# Editing a minibinder against an HD/PDEase domain

The binder covers a largely helical face of an HD/PDEase domain-containing protein from a candidate-phylum bacterium. Leucine, isoleucine and phenylalanine side chains make up much of this surface, with charged and polar residues around its rim.

Target sequence: MVDKIEEHCYNEKPLILHSLRVGFKLMELKQEKDVVIAGFLHDLLEDTNCNPEEIEKEFGEKVARLVLACTFDENIKDYKERWRKLVFNIKQAGYDAIIIKLTDQIANLPYYMLISNKQKKQEVMWKHKFFIDECQNDLKELQIFKDYKEMVDENYGK

Starting binder, 75 residues: MLKKILKALFKALPDEKISAQLKAILENIDGNKEDLFKAYEEIMSDEGLTDKEKAIITEYYEAIIEFIERFEEYE

Structure prediction before any mutation:
Amino acid sequence: MVDKIEEHCYNEKPLILHSLRVGFKLMELKQEKDVVIAGFLHDLLEDTNCNPEEIEKEFGEKVARLVLACTFDENIKDYKERWRKLVFNIKQAGYDAIIIKLTDQIANLPYYMLISNKQKKQEVMWKHKFFIDECQNDLKELQIFKDYKEMVDENYGK
Amino acid sequence: MLKKILKALFKALPDEKISAQLKAILENIDGNKEDLFKAYEEIMSDEGLTDKEKAIITEYYEAIIEFIERFEEYE
């Protein structure tokens, strides 16, 4: 487990490699082309000064809508409220947004399990648990979701 | 479409020096992989880069090649 994470040393780099992992996983899951593109770009609005109109012009309305659904509202300062709002926006946007966020959460989980600060680790694991609880009905048939849920349950507790 | 995706992702690069080098590689994406490799090799011969900077550029170059190969196969 630890040697898989250290193999690429991704903790020392911008998260472009993370974005590539998300899009590649969506390809492996045989998702539609626009869903895959949105997966590659899911953090674009958070990580850059791009706006949704620029994404729509370059990639189309569906990609722009999915990326926006995956973008947290920076005006909400409380981290739990911000996360709850993001998860509800994803659910409202539908399965395509839910599956993108699932692959994002899966790609992040090994990284977060290495956090040494106990309070920070509990905050991150709460986010994973909340996402699972809210979205499991849409994801329960996927083996990757079952594996992800098991890993979270084992490391977050009951 | 491939170049558009990579260009968008590279907007998130935090180090302006490394970003410029990687963008220079991307300007050769309309060519073939040999042109990308030549651009990469020219950057690697630059004495102004530290070993750490070169390692970072190499990792991104390899990711770009993997992306091209997998995205073209997917389409």

The binder's helix 1 lies against target I16, I37, F40, L41, L44 and F59, while its helix 4 runs past target L17, L20, F24 and M27 toward K33. Each trial is compared with the baseline, the best design up to that point. All structures and binding effects here are computed, and however plausible, they have not been measured.

## Trial 1: L9Y and F71H

Together, L9Y in helix 1 and F71H in helix 4 are predicted to be damaging. Binder L9 rests on target L41, whereas tyrosine also reaches I16, S19 and L44 and hydrogen-bonds to S19 and the F40 backbone. The smaller, more polar histidine gives up F71's hold on target M27 and F40, and the binder shifts position. Either the shift or the lost hydrophobic packing could outweigh the new bonds. The baseline is unchanged.

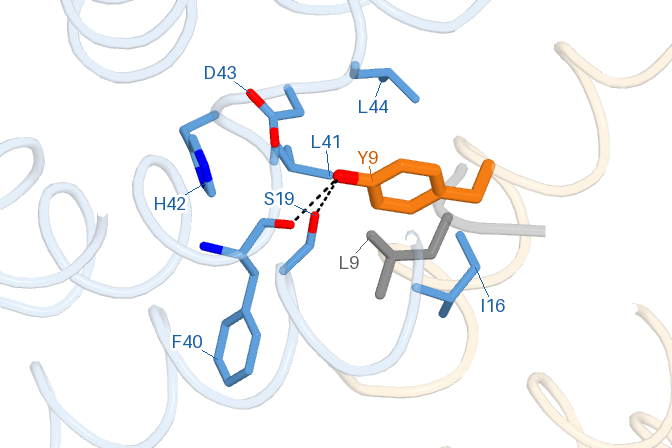
L9Y near target I16, S19, F40, L41 and L44, with the old side chain gray, the new one orange and target residues blue. These views use one predicted model apiece and draw its polar contacts as dashes; the text goes by what most predictions agree on, which may be fewer bonds.

## Trial 2: F71W

With F71W, predicted affinity increases. Tryptophan keeps the contacts with target M27 and F40 and extends to K33 and I37, while binder Y74 gains packing and a backbone hydrogen bond with K33. The larger ring probably fills this hydrophobic patch more completely. W71 enters the baseline.

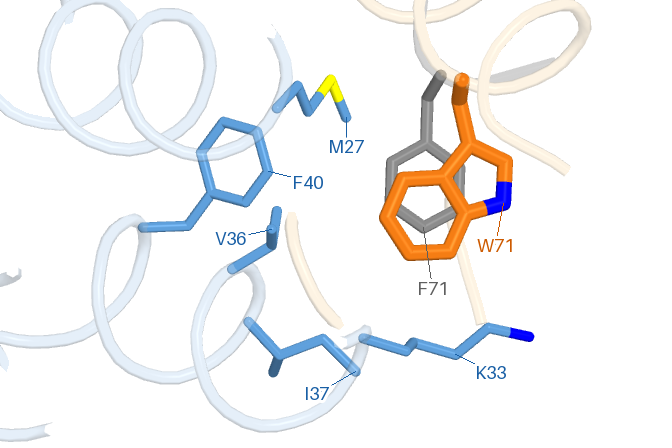
F71W among target M27, K33, V36, I37 and F40.

## Trial 3: R70E

R70E in helix 4 is disfavored by the calculation. Both side chains lie against target F24, but glutamate cannot form arginine's salt bridge with target E28. It also brings a negative charge near that acidic residue, so repulsion is a likely cause. The baseline keeps R70.

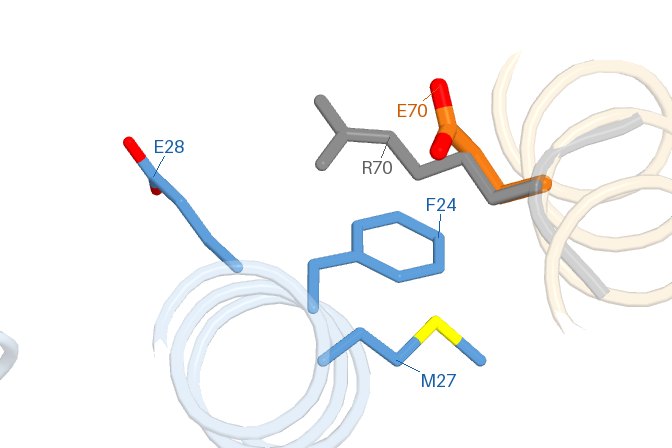
R70E beside target F24, M27 and E28.

## Trial 4: L26V, Y74F and E75Q

The combination of L26V, Y74F and E75Q comes out ahead in the prediction. Position 26, in helix 2, has no lasting contact with the target. F74 packs like tyrosine against target M27, K33 and V36 but lacks its hydrogen bonds to the Q31 and K33 backbone. At the C-terminus, Q75 only grazes target K33, where glutamate made a salt bridge.

These losses do not explain the gain, though they suggest that those polar contacts are dispensable. No single edit can be credited, and all three carry forward.

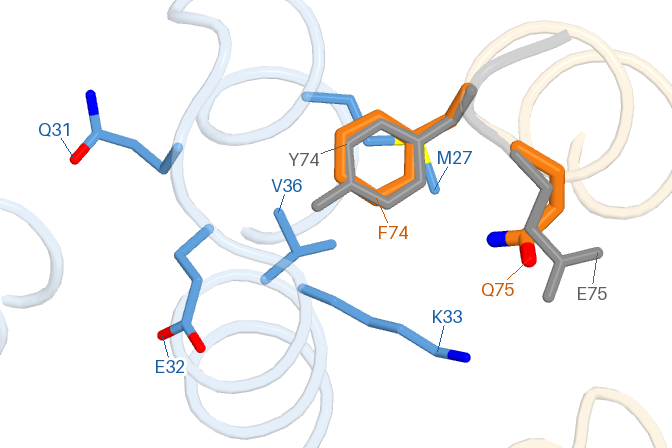
Y74F and E75Q near target M27, Q31, K33 and V36.

## Trial 5: K7R, K23L and W71F

Making K7R, K23L and W71F together is expected to hurt. Positions 7 and 23 do not engage the target before or after. Phenylalanine at 71 retains only target M27, letting go of K33, I37 and F40, and binder A8 and K11 lose contacts too. Given trial 2, the smaller ring is the likeliest cause. None of these edits is kept.

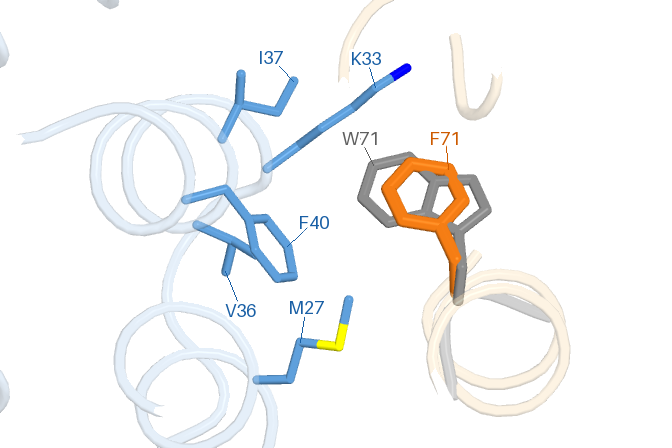
W71F with target M27, K33, I37 and F40.

## Trial 6: L22M and I56L

L22M in helix 2 and I56L in helix 4 are jointly predicted to be advantageous. Neither position touches the target consistently, so the contacts offer no explanation. Better packing within the binder is one possibility. Both edits join the baseline.

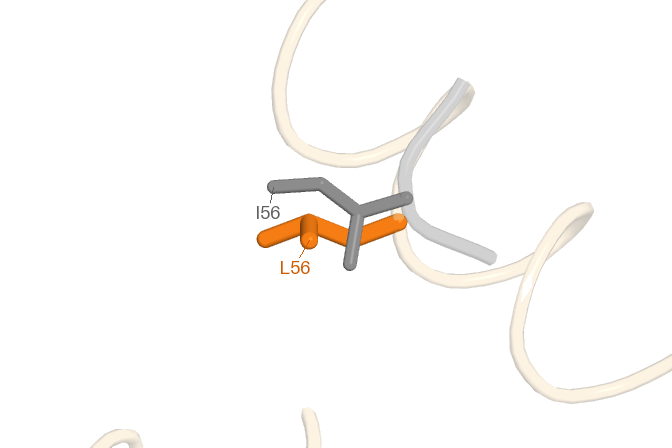
I56L, with no target residue close enough to draw.

## Trial 7: L2K

The calculation favors L2K, at the start of helix 1. Neither side chain makes a stable target contact, although binder Q75 now hydrogen-bonds to target K33. Lysine may suit a solvent-facing position better than leucine, but any benefit appears indirect. K2 is retained.

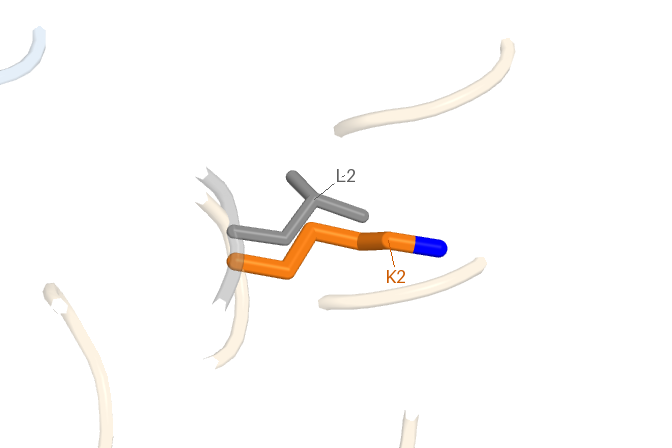
L2K, with no target residue within drawing range.

## Trial 8: F10Y and F74W

Predicted affinity decreases with F10Y and F74W. Position 10 still meets target I16, and position 74 still meets target M27, K33 and V36, while the Q75 hydrogen bond disappears. The added hydroxyl and larger ring find no new partners, and the contacts do not show which edit is responsible. Both phenylalanines stay.

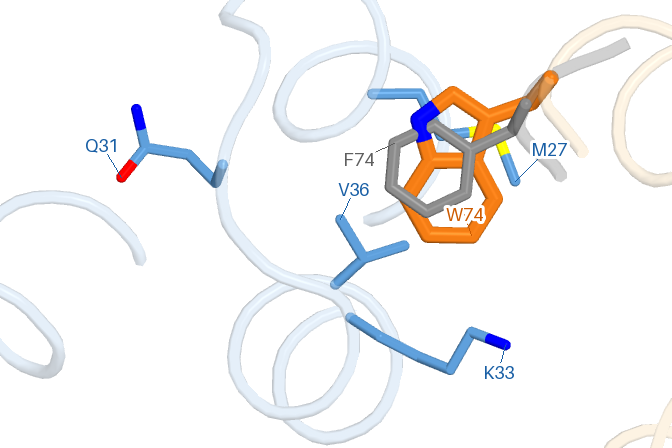
F74W next to target M27, Q31, K33 and V36.

## Trial 9: M1Y and W71R

The design with M1Y and W71R comes out far behind in the prediction. At the N-terminus, tyrosine keeps target F59 but trades I37 for K33. R71 loses all of tryptophan's packing on target M27, K33, I37 and F40. A charged side chain probably suits this greasy patch poorly, especially beside the positive K33, though M1Y may share the blame. The baseline stands.

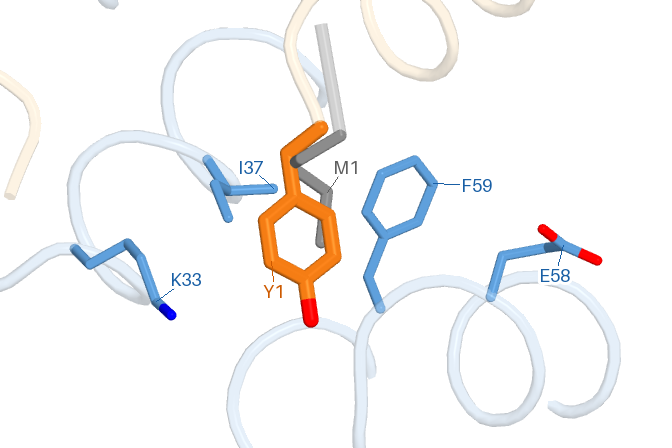
M1Y near target K33, I37, E58 and F59.

## Trial 10: I5V and F67L

The pair I5V and F67L is predicted to be damaging. In helix 1, valine keeps target F40 but no longer reaches I37. In helix 4, leucine keeps target F24 and F40 but misses L20. Binder W71 and Q75 also lose their contacts with target K33. Both edits shrink a side chain in the hydrophobic center, plausibly loosening the fit, and both are dropped.

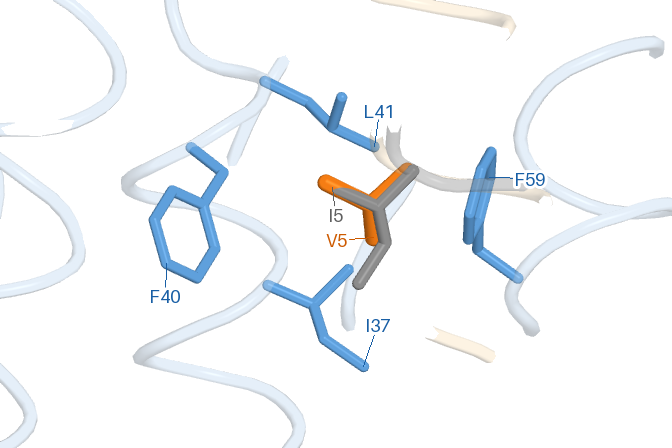
I5V beside target I37, F40, L41 and F59.

## Trial 11: L9M

L9M is predicted to be tolerated, with little change either way. In the current baseline, L9 contacts target I16, L20 and L41. Methionine keeps the first two and exchanges L41 for S19 and F40. A flexible hydrophobic chain of similar size seems to fill the space equally well, and L9 remains.

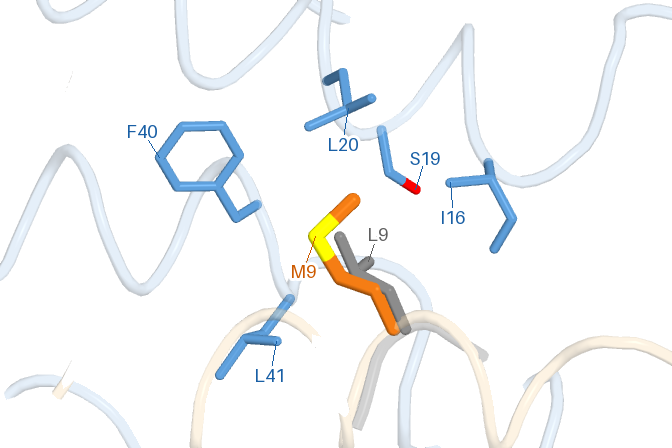
L9M among target I16, S19, L20, F40 and L41.

## Trial 12: K11N

K11N leaves predicted affinity about the same. Lysine leans on T48, in a target loop at the rim, and the shorter asparagine hardly reaches it. That contact appears to contribute little. The baseline keeps K11.

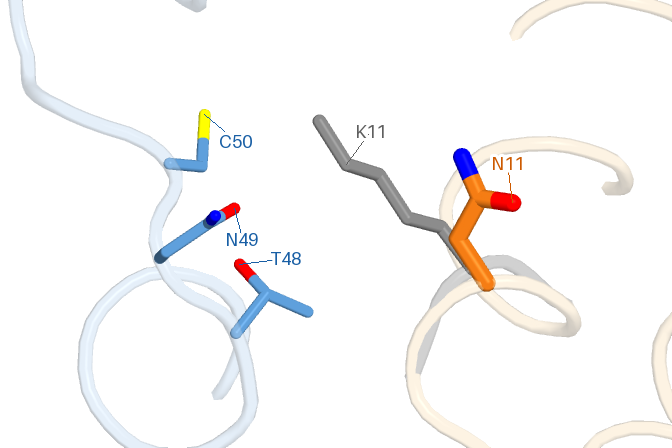
K11N by target T48, N49 and C50.

## Trial 13: L9W, A12W and E66I

L9W, A12W and E66I together are strongly disfavored by the calculation. W9 leaves target L20 and L41, keeps I16, reaches S19, D43, L44, D47 and T48, and hydrogen-bonds to the F40 backbone. Where A12 only brushed target D47 and T48, W12 lies against N49, C50 and E54, with a main-chain hydrogen bond to N49. Position 66 switches from target F24 to L17.

The binder moves, separating its I5 from target I37 and its A8 from target L44. As in trial 1, a large ring at 9 accompanies a displaced binder, which suggests crowding without isolating the cause. All three edits are discarded.

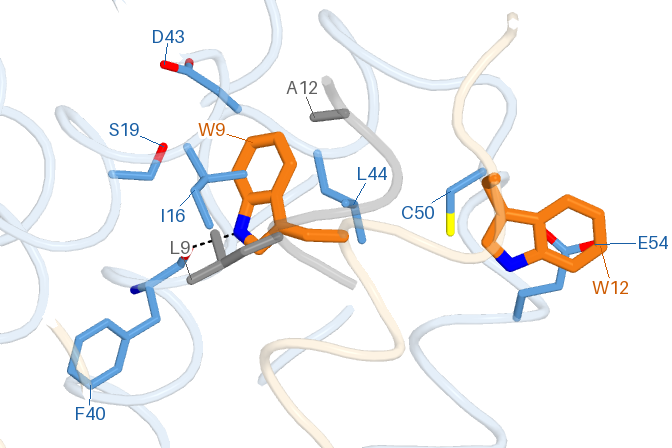
L9W and A12W with target I16, S19, F40, D43, L44, C50 and E54.

## Trial 14: Q21K

The calculation is essentially indifferent to Q21K. This helix 2 position makes no persistent target contact with either side chain, so the added charge has no evident partner there. Q21 stays.

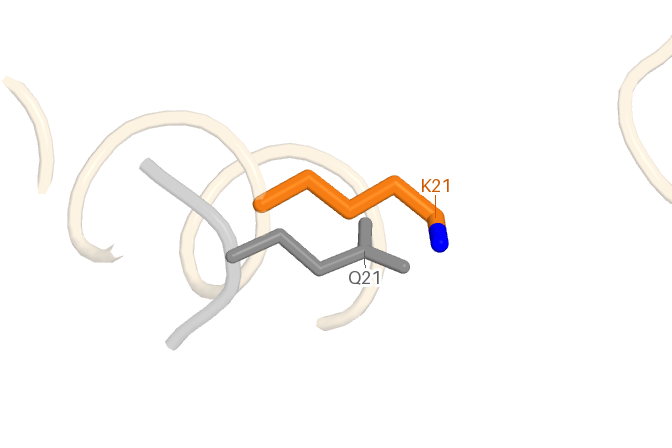
Q21K, with no target residue near enough to show.

## Trial 15: K11H

K11H is predicted to be neutral. Histidine sits against target T48 as lysine does. Taken with K11N, this suggests that the position accepts varied polar side chains and needs no positive charge. The baseline is unchanged.

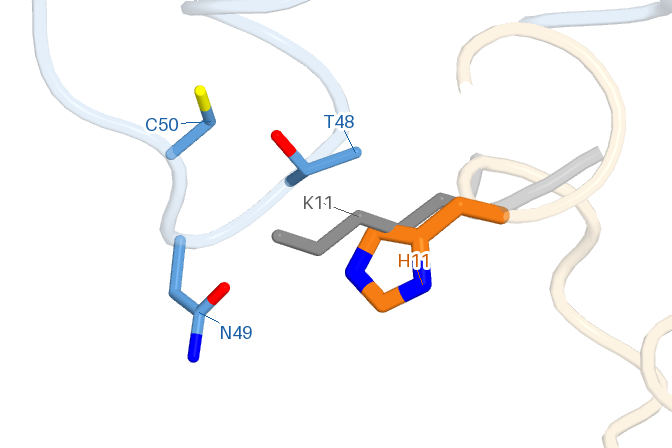
K11H alongside target T48, N49 and C50.

## Trial 16: R70M

With R70M, predicted affinity holds roughly steady. Methionine gives up the salt bridge to target E28, keeps F24 and adds M27. The extra nonpolar packing may offset the lost charge pair. The salt bridge thus looks replaceable, and the setback with R70E more likely reflects its negative charge. R70 remains.

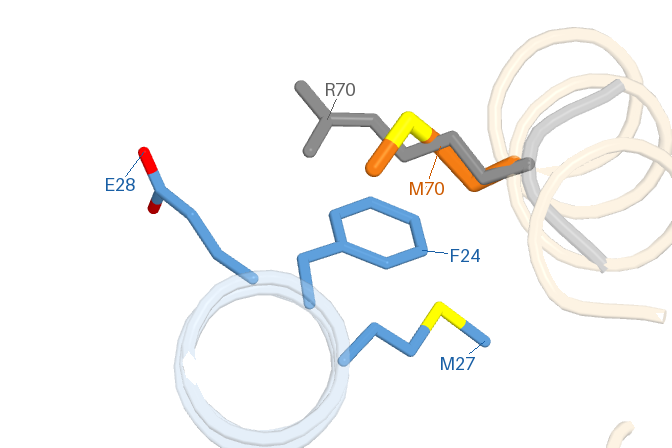
R70M near target F24, M27 and E28.

## Trial 17: I5A

I5A alone is expected to hurt. Isoleucine packs against target I37 and F40, whereas alanine only skims L41 and F59. Binder W71 also loses target F40, and Q75 loses its hydrogen bond. Removing the branched side chain probably leaves a gap that affects helix 4 as well as helix 1. I5 is kept.

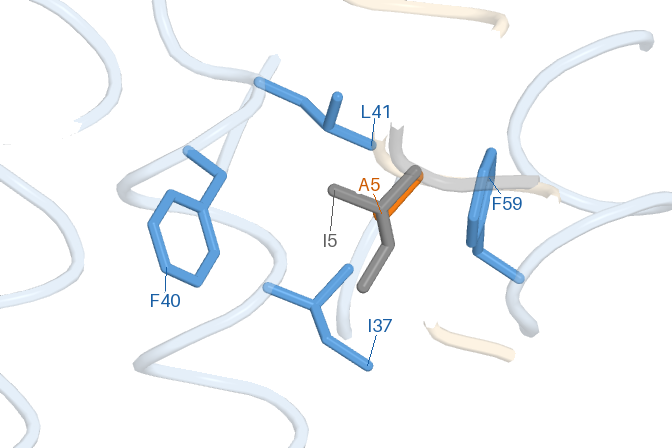
I5A facing target I37, F40, L41 and F59.

## Trial 18: A12S, E16K and E42K

A12S, E16K and E42K are predicted to be tolerated as a group, with no clear gain. Serine settles against target D47, which alanine only approached. The charge reversals, in helices 2 and 3, lie outside the interface. The Q75 hydrogen bond is lost without apparent cost. None of the edits carries forward.

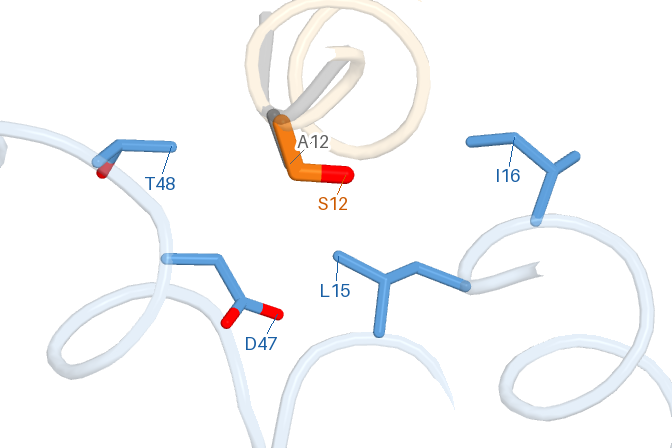
A12S near target L15, I16, D47 and T48.

## Trial 19: F67Y

F67Y comes out level in the prediction. Tyrosine preserves the packing on target L20, F24 and F40, so there appears to be room for its hydroxyl. Binder I5, L9 and Y60 gain contacts while K11 and Q75 lose theirs. The baseline keeps F67.

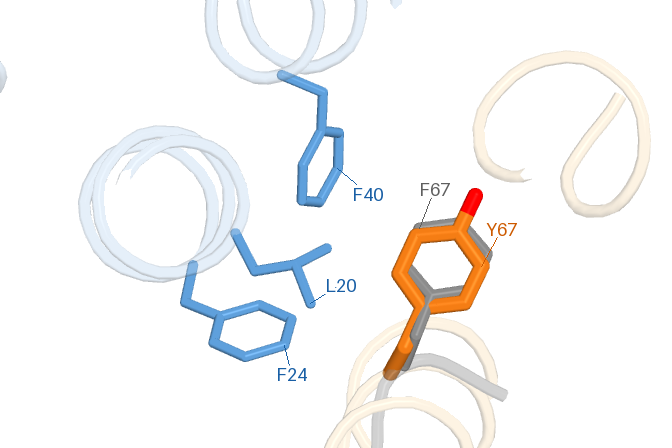
F67Y against target L20, F24 and F40.

## The final design

The best design is the baseline reached in trial 7, carrying L2K, L22M, L26V, I56L, F71W, Y74F and E75Q. It comes out far ahead of the start in the prediction, and its interface is modelled with confidence.

Final sequence: MKKKILKALFKALPDEKISAQMKAIVENIDGNKEDLFKAYEEIMSDEGLTDKEKALITEYYEAIIEFIERWEEFQ

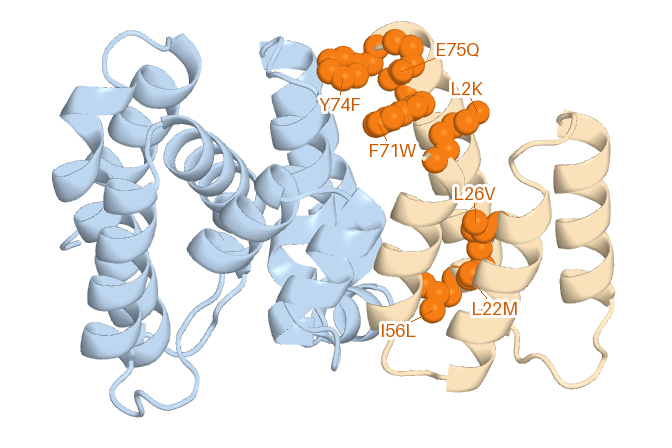
The final complex, with the target pale blue, the binder pale orange and side chains that differ from the start as orange spheres.

## What this target wants from a binder

The predictions favor close hydrophobic packing around target F40. The clearest preferences are tryptophan at binder position 71, spanning target M27, K33, I37 and F40, and a full-sized aliphatic residue such as isoleucine at 5. They accept phenylalanine or tyrosine at 67, over target L20, F24 and F40, and leucine or methionine at 9. Binder F10 on target I16, and F74 on target M27, K33 and V36, extend this nonpolar surface.

At the rim the calculation is more permissive. Position 70 takes arginine or methionine, position 11 takes several polar residues, and the polar bonds from 74 and 75 appear optional. Edits away from the interface can also raise predicted affinity.

The predictions argue against an acidic residue at 70, near target E28, and against cutting position 5 down to alanine. With less certainty, because these edits came in combinations, they also disfavor histidine or arginine at 71, a smaller side chain at 67, and bulky aromatics at 9, whose new contacts come with a shifted binder.